User: A loop proline, flanked by a glutamate and a glycine, marks this site on a bacterial antibiotic biosynthesis monooxygenase.

Target: MPFVPSRAYKRILKPVLVIHPPPEYLMFSIFVTVNVQPDKVDDFIQACHGDAEGACRDEPGCFRFELNQDPEIPSRFYLYEVYRDEAAFKAHLETPHFKVWKETAWPMLDGDPQKVVMNTVWPSDGGYEKQKPALLEW

Starting minibinder: NVKKLKKKLIKRLKFLYKKYPKPKVRNTIKWLIEAAKNMDDKEFEDKLFMILLYLAVALDDEGTEEAEKDAEEFRKLSEEEYKKYKKRLKKR

Co-folded model of the target and the binder:
Amino acid sequence: MPFVPSRAYKRILKPVLVIHPPPEYLMFSIFVTVNVQPDKVDDFIQACHGDAEGACRDEPGCFRFELNQDPEIPSRFYLYEVYRDEAAFKAHLETPHFKVWKETAWPMLDGDPQKVVMNTVWPSDGGYEKQKPALLEW
Amino acid sequence: NVKKLKKKLIKRLKFLYKKYPKPKVRNTIKWLIEAAKNMDDKEFEDKLFMILLYLAVALDDEGTEEAEKDAEEFRKLSEEEYKKYKKRLKKR
């Protein structure tokens, strides 16, 4: 039984050429690998919750803040953060909630964090903004 | 009152937009103007310390002594507004 696509179906199947902005207009994202002293894991998670909550609640320029734990190494974490631009990330570093995190969580680290700086090509900043209020809900 | 404060901030941001020529700085100031206009009074009051901090950090990119003085003033104002915000947050 053949299916004949409607006009709307054909549009969905033919992707629109997406012209990405130049790199200086892309969102600024970082991926940070962190190792934590094994006896500090629960305290580290609590400290990161304060920084993540502050970023998502108080920073219009922070679009995503995720704390991820390695499924095989309980003391290893991956932070994924997305900001409007590099200036918004630099402003995050000057927030009171980040300063609290730095004072409390930094001594819990086992070795130096490893940071990868990236530009977010997908999704758009508007797409992130629509999802952001739900990130504060449990 | 918060409505008067929002109008004063937007006027100040429009002045700074004309004052500082670098595109990255102007892009941030333009964003802050639109963000403040779209916030209701409660959100504006709660986010004012971050608006001031974004402005200060953007002015660092201008690279002039005049911009550095403005940035320092806005950092101090951000600290003052954060203290007010923290008190409101604890009462909620």
């Amino acid at each position: 039984m053949p299916f004949v696509p409607s006009r709307a179906y054909k549009r969905i199947l033919k992707p629109v050429l997406v012209i990405h902005p130049p790199p200086e207009y892309l969102m600024f994202s970082i991926f940070v690998t962190v190792n934590v002293q094994p006896d500090k894991v629960d305290d580290f998670i609590q400290a990161c919750h304060g920084d993540a909550e502050g970023a998502c609640r108080d920073e219009p320029g922070c679009f995503r803040f995720e704390l991820n734990q390695d499924p095989e190494i309980p003391s290893r974490f991956y932070l994924y953060e997305v900001y409007r631009d590099e200036a918004a990330f630099k402003a995050h570093l000057e927030t009171p909630h980040f300063k609290v995190w730095k004072e409390t969580a930094w001594p819990m680290l086992d070795g130096d964090p490893q940071k990868v700086v990236m530009n977010t090509v997908w999704p758009s900043d508007g797409g992130y903004e629509k999802q952001k209020p739900a990130l504060l809900e449990w | 009152n918060v409505k008067k404060l929002k109008k004063k901030l937007i006027k100040r941001l429009k002045f700074l937009y004309k004052k500082y020529p670098k595109p990255k700085v102007r892009n941030t100031i333009k964003w802050l103007i639109e963000a403040a206009k779209n916030m209701d009074d409660k959100e504006f009051e709660d986010k004012l310390f971050m608006i001031l901090l974004y402005l200060a950090v953007a002015l660092d990119d201008e690279g002039t002594e005049e911009a550095e003085k403005d940035a320092e003033e806005f950092r101090k104002l951000s600290e003052e507004e954060y203290k007010k915000y923290k008190k409101r947050l604890k009462k909620r």

How do they meet?

Model: Binder Trp31, Lys47 and Tyr54 surround that proline, Pro60. The binder's third helix also covers target Ala91 and Thr95, while its fourth reaches Asp58, Glu94 and Pro96. All structures and binding changes here are computed, not measured.

User: What if binder lysine 47 goes to proline and arginine 75 to glutamate?

Model: Predicted affinity falls sharply. Lys47 rests against target Asp58 and Pro60, whereas proline only grazes Pro60 and may distort the helix. Glu75 replaces a salt bridge to target Glu94 with like charges.

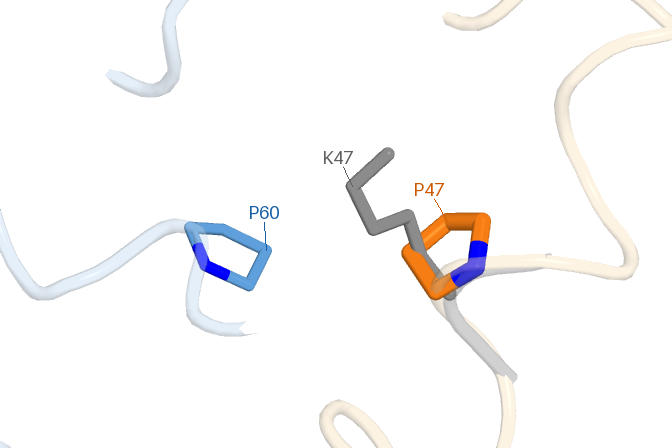
Lysine 47 (gray) to proline (orange), overlaid beside target Pro60 (blue). Each close-up shows one of several predicted models, with close polar atoms joined by dashes; only those that persist from model to model count as bonds in the text.

User: Phenylalanine 49 to leucine, leucine 53 to lysine and tyrosine 82 to phenylalanine?

Model: This is predicted to be very damaging. No reliable pose emerges, but Lys53 may put charge where leucine covers target Ala91, Glu94 and Thr95.

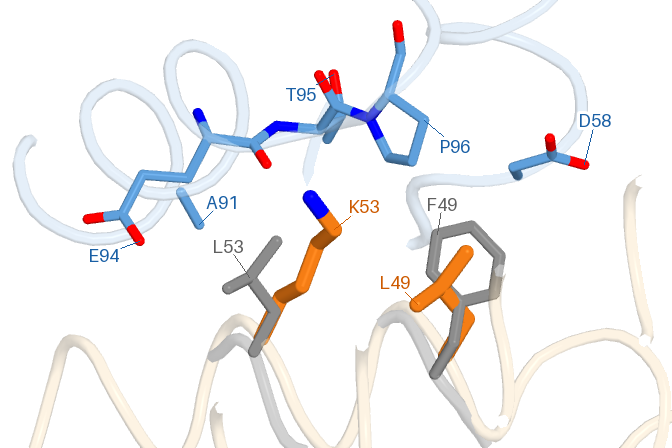
Leucine 53 to lysine and phenylalanine 49 to leucine, superimposed on the earlier pose near target Asp58 and Thr95.

User: Phenylalanine 49 to tryptophan and glutamate 80 to lysine?

Model: The pair is predicted to improve binding, making this mutant the current lead. The larger ring keeps target Asp58 and adds Thr95 and Pro96, while binder Met50 gains target Ala91. Position 80 has no lasting contact, so tryptophan is the likelier contributor, though it is not tested alone.

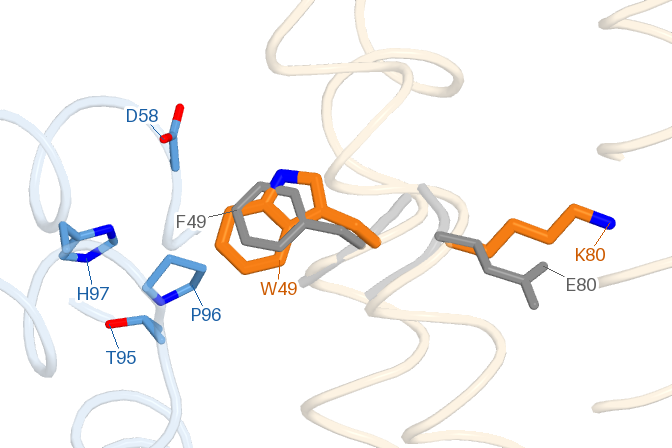
Phenylalanine 49 to tryptophan and glutamate 80 to lysine, with target Asp58, Thr95 and Pro96.

User: From there, leucine 53 to arginine and tyrosine 82 to phenylalanine?

Model: The predicted effect is strongly negative. Arg53 forms a salt bridge with target Glu94 but abandons Ala91 and Thr95; Phe82 still meets Pro96. The binder shifts, and its Lys47 and Tyr54 leave target Pro60, suggesting that a charge pair cannot replace the lost packing.

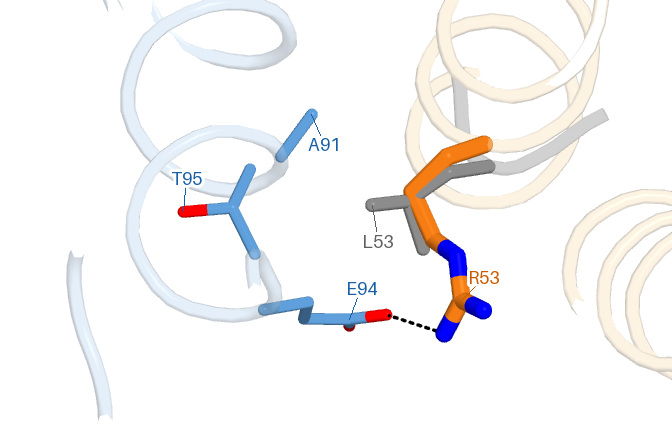
Leucine 53 to arginine, with target Ala91, Glu94 and Thr95.

User: Threonine 28 to alanine and lysine 47 to glutamine?

Model: These are predicted to diminish binding greatly, and the binder cannot be placed with confidence. Thr28 only brushes target Arg84 and Asp85, so losing lysine's charge beside target Asp58 may matter more.

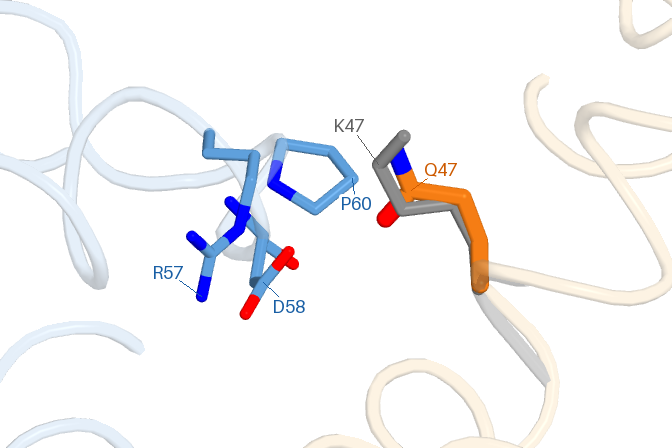
Lysine 47 to glutamine, superimposed on the earlier pose near target Asp58 and Pro60.

User: Lysine 47 to glutamine again, with methionine 50 to arginine and tyrosine 82 to phenylalanine?

Model: Predicted affinity falls steeply, leaving the pose uncertain. Beyond the lost lysine, arginine may fit poorly where Met50 nestles against target Glu59, Ala91 and Thr95.

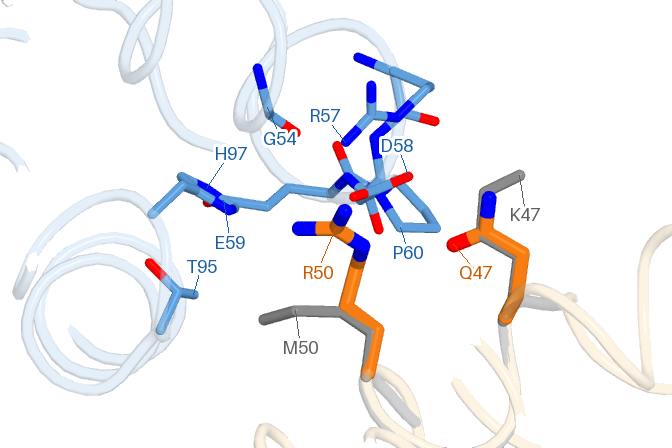
Methionine 50 to arginine and lysine 47 to glutamine, superimposed on the earlier pose near target Asp58, Glu59 and Thr95.

User: Methionine 39 to tyrosine, tryptophan 49 to glutamine and arginine 75 to threonine?

Model: This mutant is predicted to impair binding severely. Gln49 merely skims target Asp58, giving up the ring's broad coverage, and Thr75 loses the bridge to target Glu94. Position 39 stays peripheral.

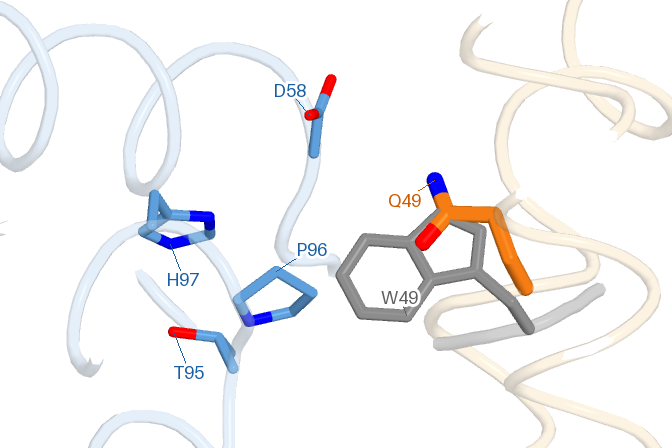
Tryptophan 49 to glutamine, with target Asp58, Thr95 and Pro96.

User: Asparagine 27 to aspartate, alanine 35 to leucine and aspartate 40 to serine?

Model: Together they are predicted to boost binding, and all three join the current lead. Asp27 turns a glancing contact with target Arg84 into a salt bridge, despite nearby Asp85. Leu35 reaches target Pro60, which alanine does not, while position 40 stays off the interface. Either new contact could explain the gain.

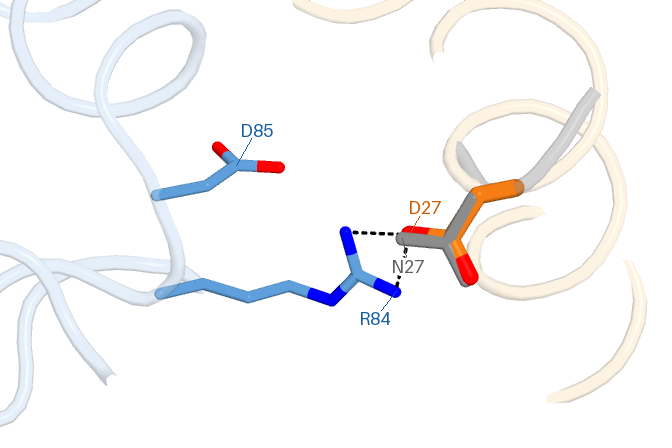
Asparagine 27 to aspartate, with target Arg84 and Asp85.

User: On that design, valine 57 to isoleucine and tyrosine 85 to aspartate?

Model: The predicted effect is negative. Ile57 adds target Glu94 to valine's contacts, but Asp85 on the binder loses tyrosine's hydrogen bonds to target Arg57 and Asp58, which probably outweighs the extra packing.

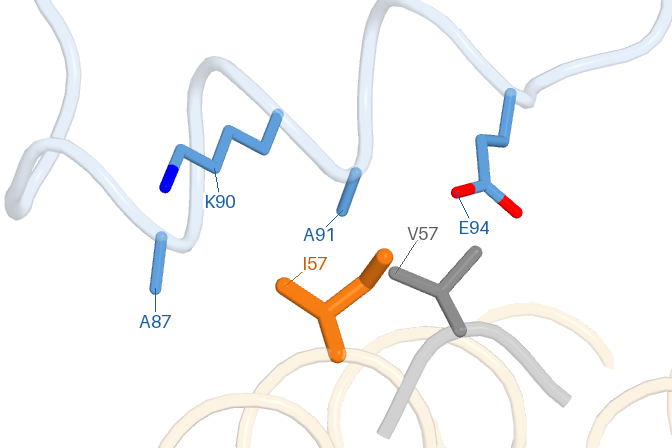
Valine 57 to isoleucine, with target Ala87, Lys90, Ala91 and Glu94.

User: Tyrosine 20 to phenylalanine, lysine 47 to asparagine and arginine 75 to lysine?

Model: Predicted affinity falls a long way. The shorter Asn47 hardly reaches target Asp58 and Pro60, and Lys75 loses the bridge to target Glu94, so positive charge alone seems insufficient there. Position 20 makes no stable contact.

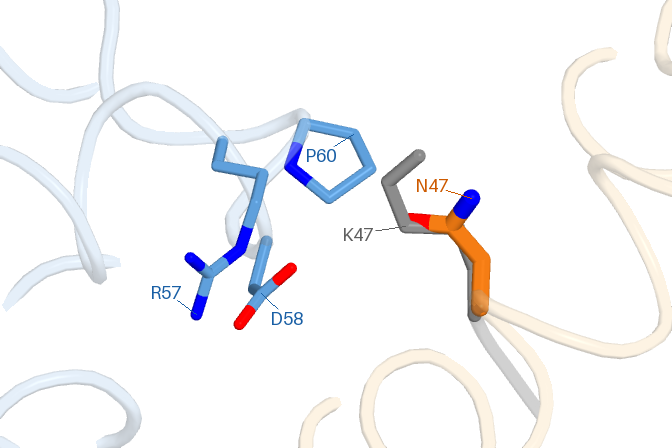
Lysine 47 to asparagine, with target Asp58 and Pro60.

User: Leucine 35 to phenylalanine, tyrosine 85 to leucine and leucine 89 to phenylalanine?

Model: The combination is predicted to impair binding. Phe35 keeps target Pro60, and Phe89 loses only a faint touch on target Arg57. Leu85 cannot supply tyrosine's hydrogen bonds, again a plausible cost.

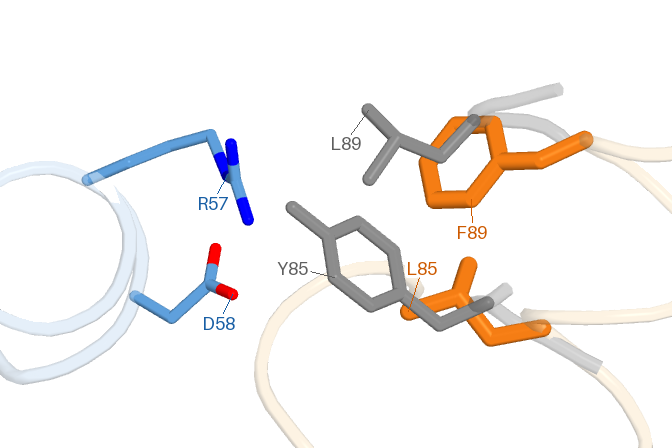
Tyrosine 85 to leucine and leucine 89 to phenylalanine, with target Arg57 and Asp58.

User: Methionine 50 to leucine and arginine 75 to glutamate?

Model: They are predicted to be highly damaging. Leu50 trades target Ala91 and Thr95 for Pro60, and Glu75 likely repels target Glu94. Binder Asp61 gains a bridge to target Lys90, as in the other Arg75 mutants, apparently without compensating.

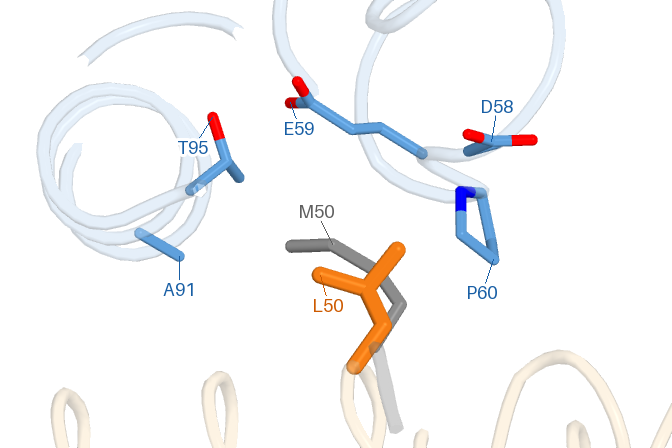
Methionine 50 to leucine, with target Glu59, Pro60, Ala91 and Thr95.

User: Threonine 28 to glutamate and leucine 53 to aspartate?

Model: A large negative effect is predicted, with no dependable pose. Aspartate would replace leucine's nonpolar contact with a negative charge beside target Glu94, a probable mismatch.

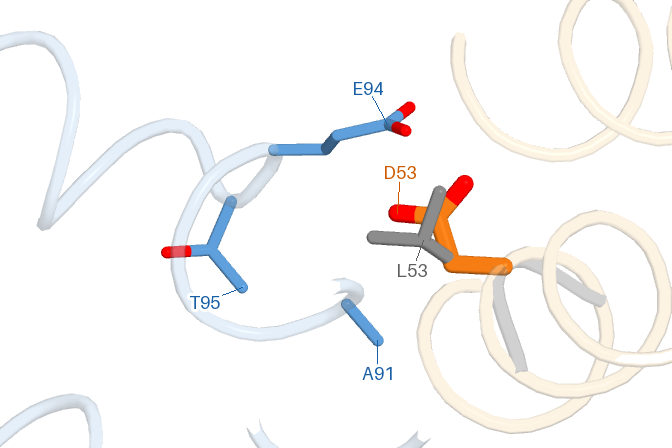
Leucine 53 to aspartate, superimposed on the earlier pose near target Glu94 and Thr95.

User: Threonine 28 to leucine, leucine 53 to methionine and tyrosine 82 to arginine?

Model: These are predicted to diminish binding drastically. Arg82 removes the ring lying against target Pro96, but without a trustworthy pose the contacts cannot identify the cause.

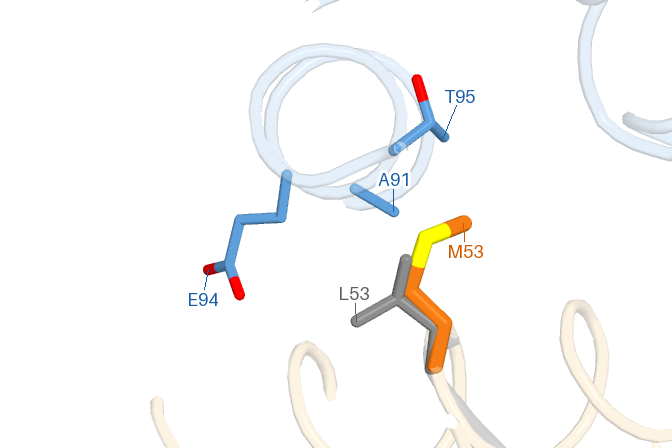
Leucine 53 to methionine, superimposed on the earlier pose near target Glu94 and Thr95.

User: Methionine 50 to isoleucine, leucine 53 to methionine and aspartate 61 to asparagine?

Model: Predicted affinity falls. Ile50 meets target Glu59 and Pro60, and Met53 meets Ala91 and Glu94, but both let go of Thr95. Asn61 loses light contact with target Ala87 and Lys90. Shape seems to matter even among nonpolar side chains.

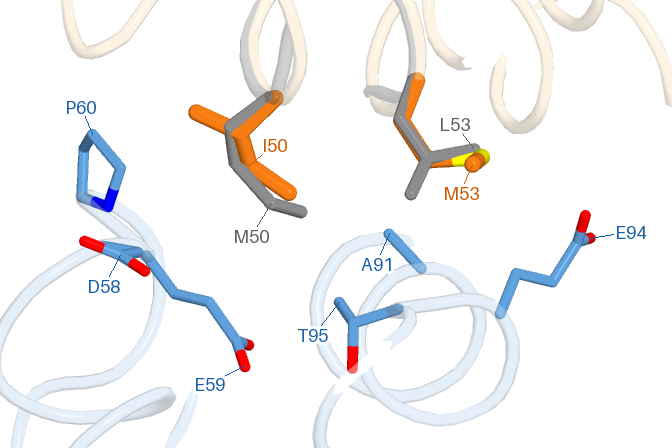
Methionine 50 to isoleucine and leucine 53 to methionine, with target Pro60, Ala91 and Thr95.

User: Lysine 47 to aspartate and valine 57 to alanine?

Model: This pair is predicted to impair binding heavily. The binder moves, Asp47 scarcely meets target Asp58 and Pro60, and the smaller Ala57 loses target Lys90. Repulsion between the aspartates may contribute.

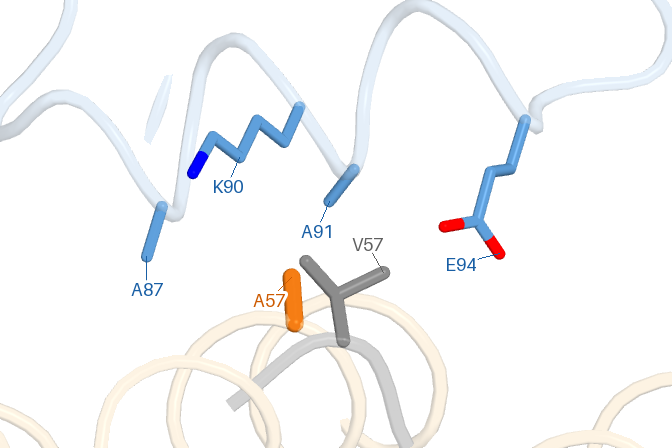
Valine 57 to alanine, with target Ala87, Lys90 and Ala91.

User: Which design is best overall?

Model: The current lead, carrying Asp27, Leu35, Ser40, Trp49 and Lys80, has a confidently modelled interface and is predicted to bind far better than the start.

Its sequence: NVKKLKKKLIKRLKFLYKKYPKPKVRDTIKWLIELAKNMSDKEFEDKLWMILLYLAVALDDEGTEEAEKDAEEFRKLSEKEYKKYKKRLKKR

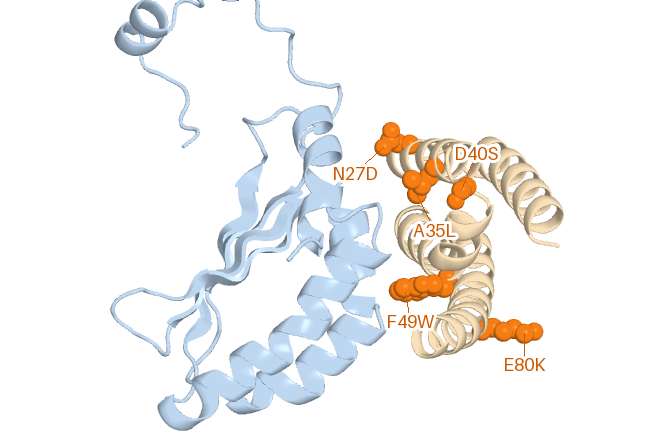
The final complex, with the target pale blue, the binder pale orange and mutated side chains as orange spheres.

User: What does this target want from a binder?

Model: The predictions favor enclosing target Pro60 with aromatic and nonpolar side chains: Leu35, plus Trp31 and Tyr54, neither of which is varied here. They favor covering target Thr95 and its neighbors with a broad ring at binder position 49, unbranched methionine at 50, leucine at 53 and valine at 57.

Around that core, they prefer binder Lys47 beside target Asp58, Arg75 paired with target Glu94, Asp27 with target Arg84, and Tyr85 hydrogen-bonded to target Arg57 and Asp58. They disfavor charge at 50 or 53, smaller side chains at 49, and replacing Lys47, Arg75 or Tyr85. Because every mutant combines mutations, each preference remains an inference.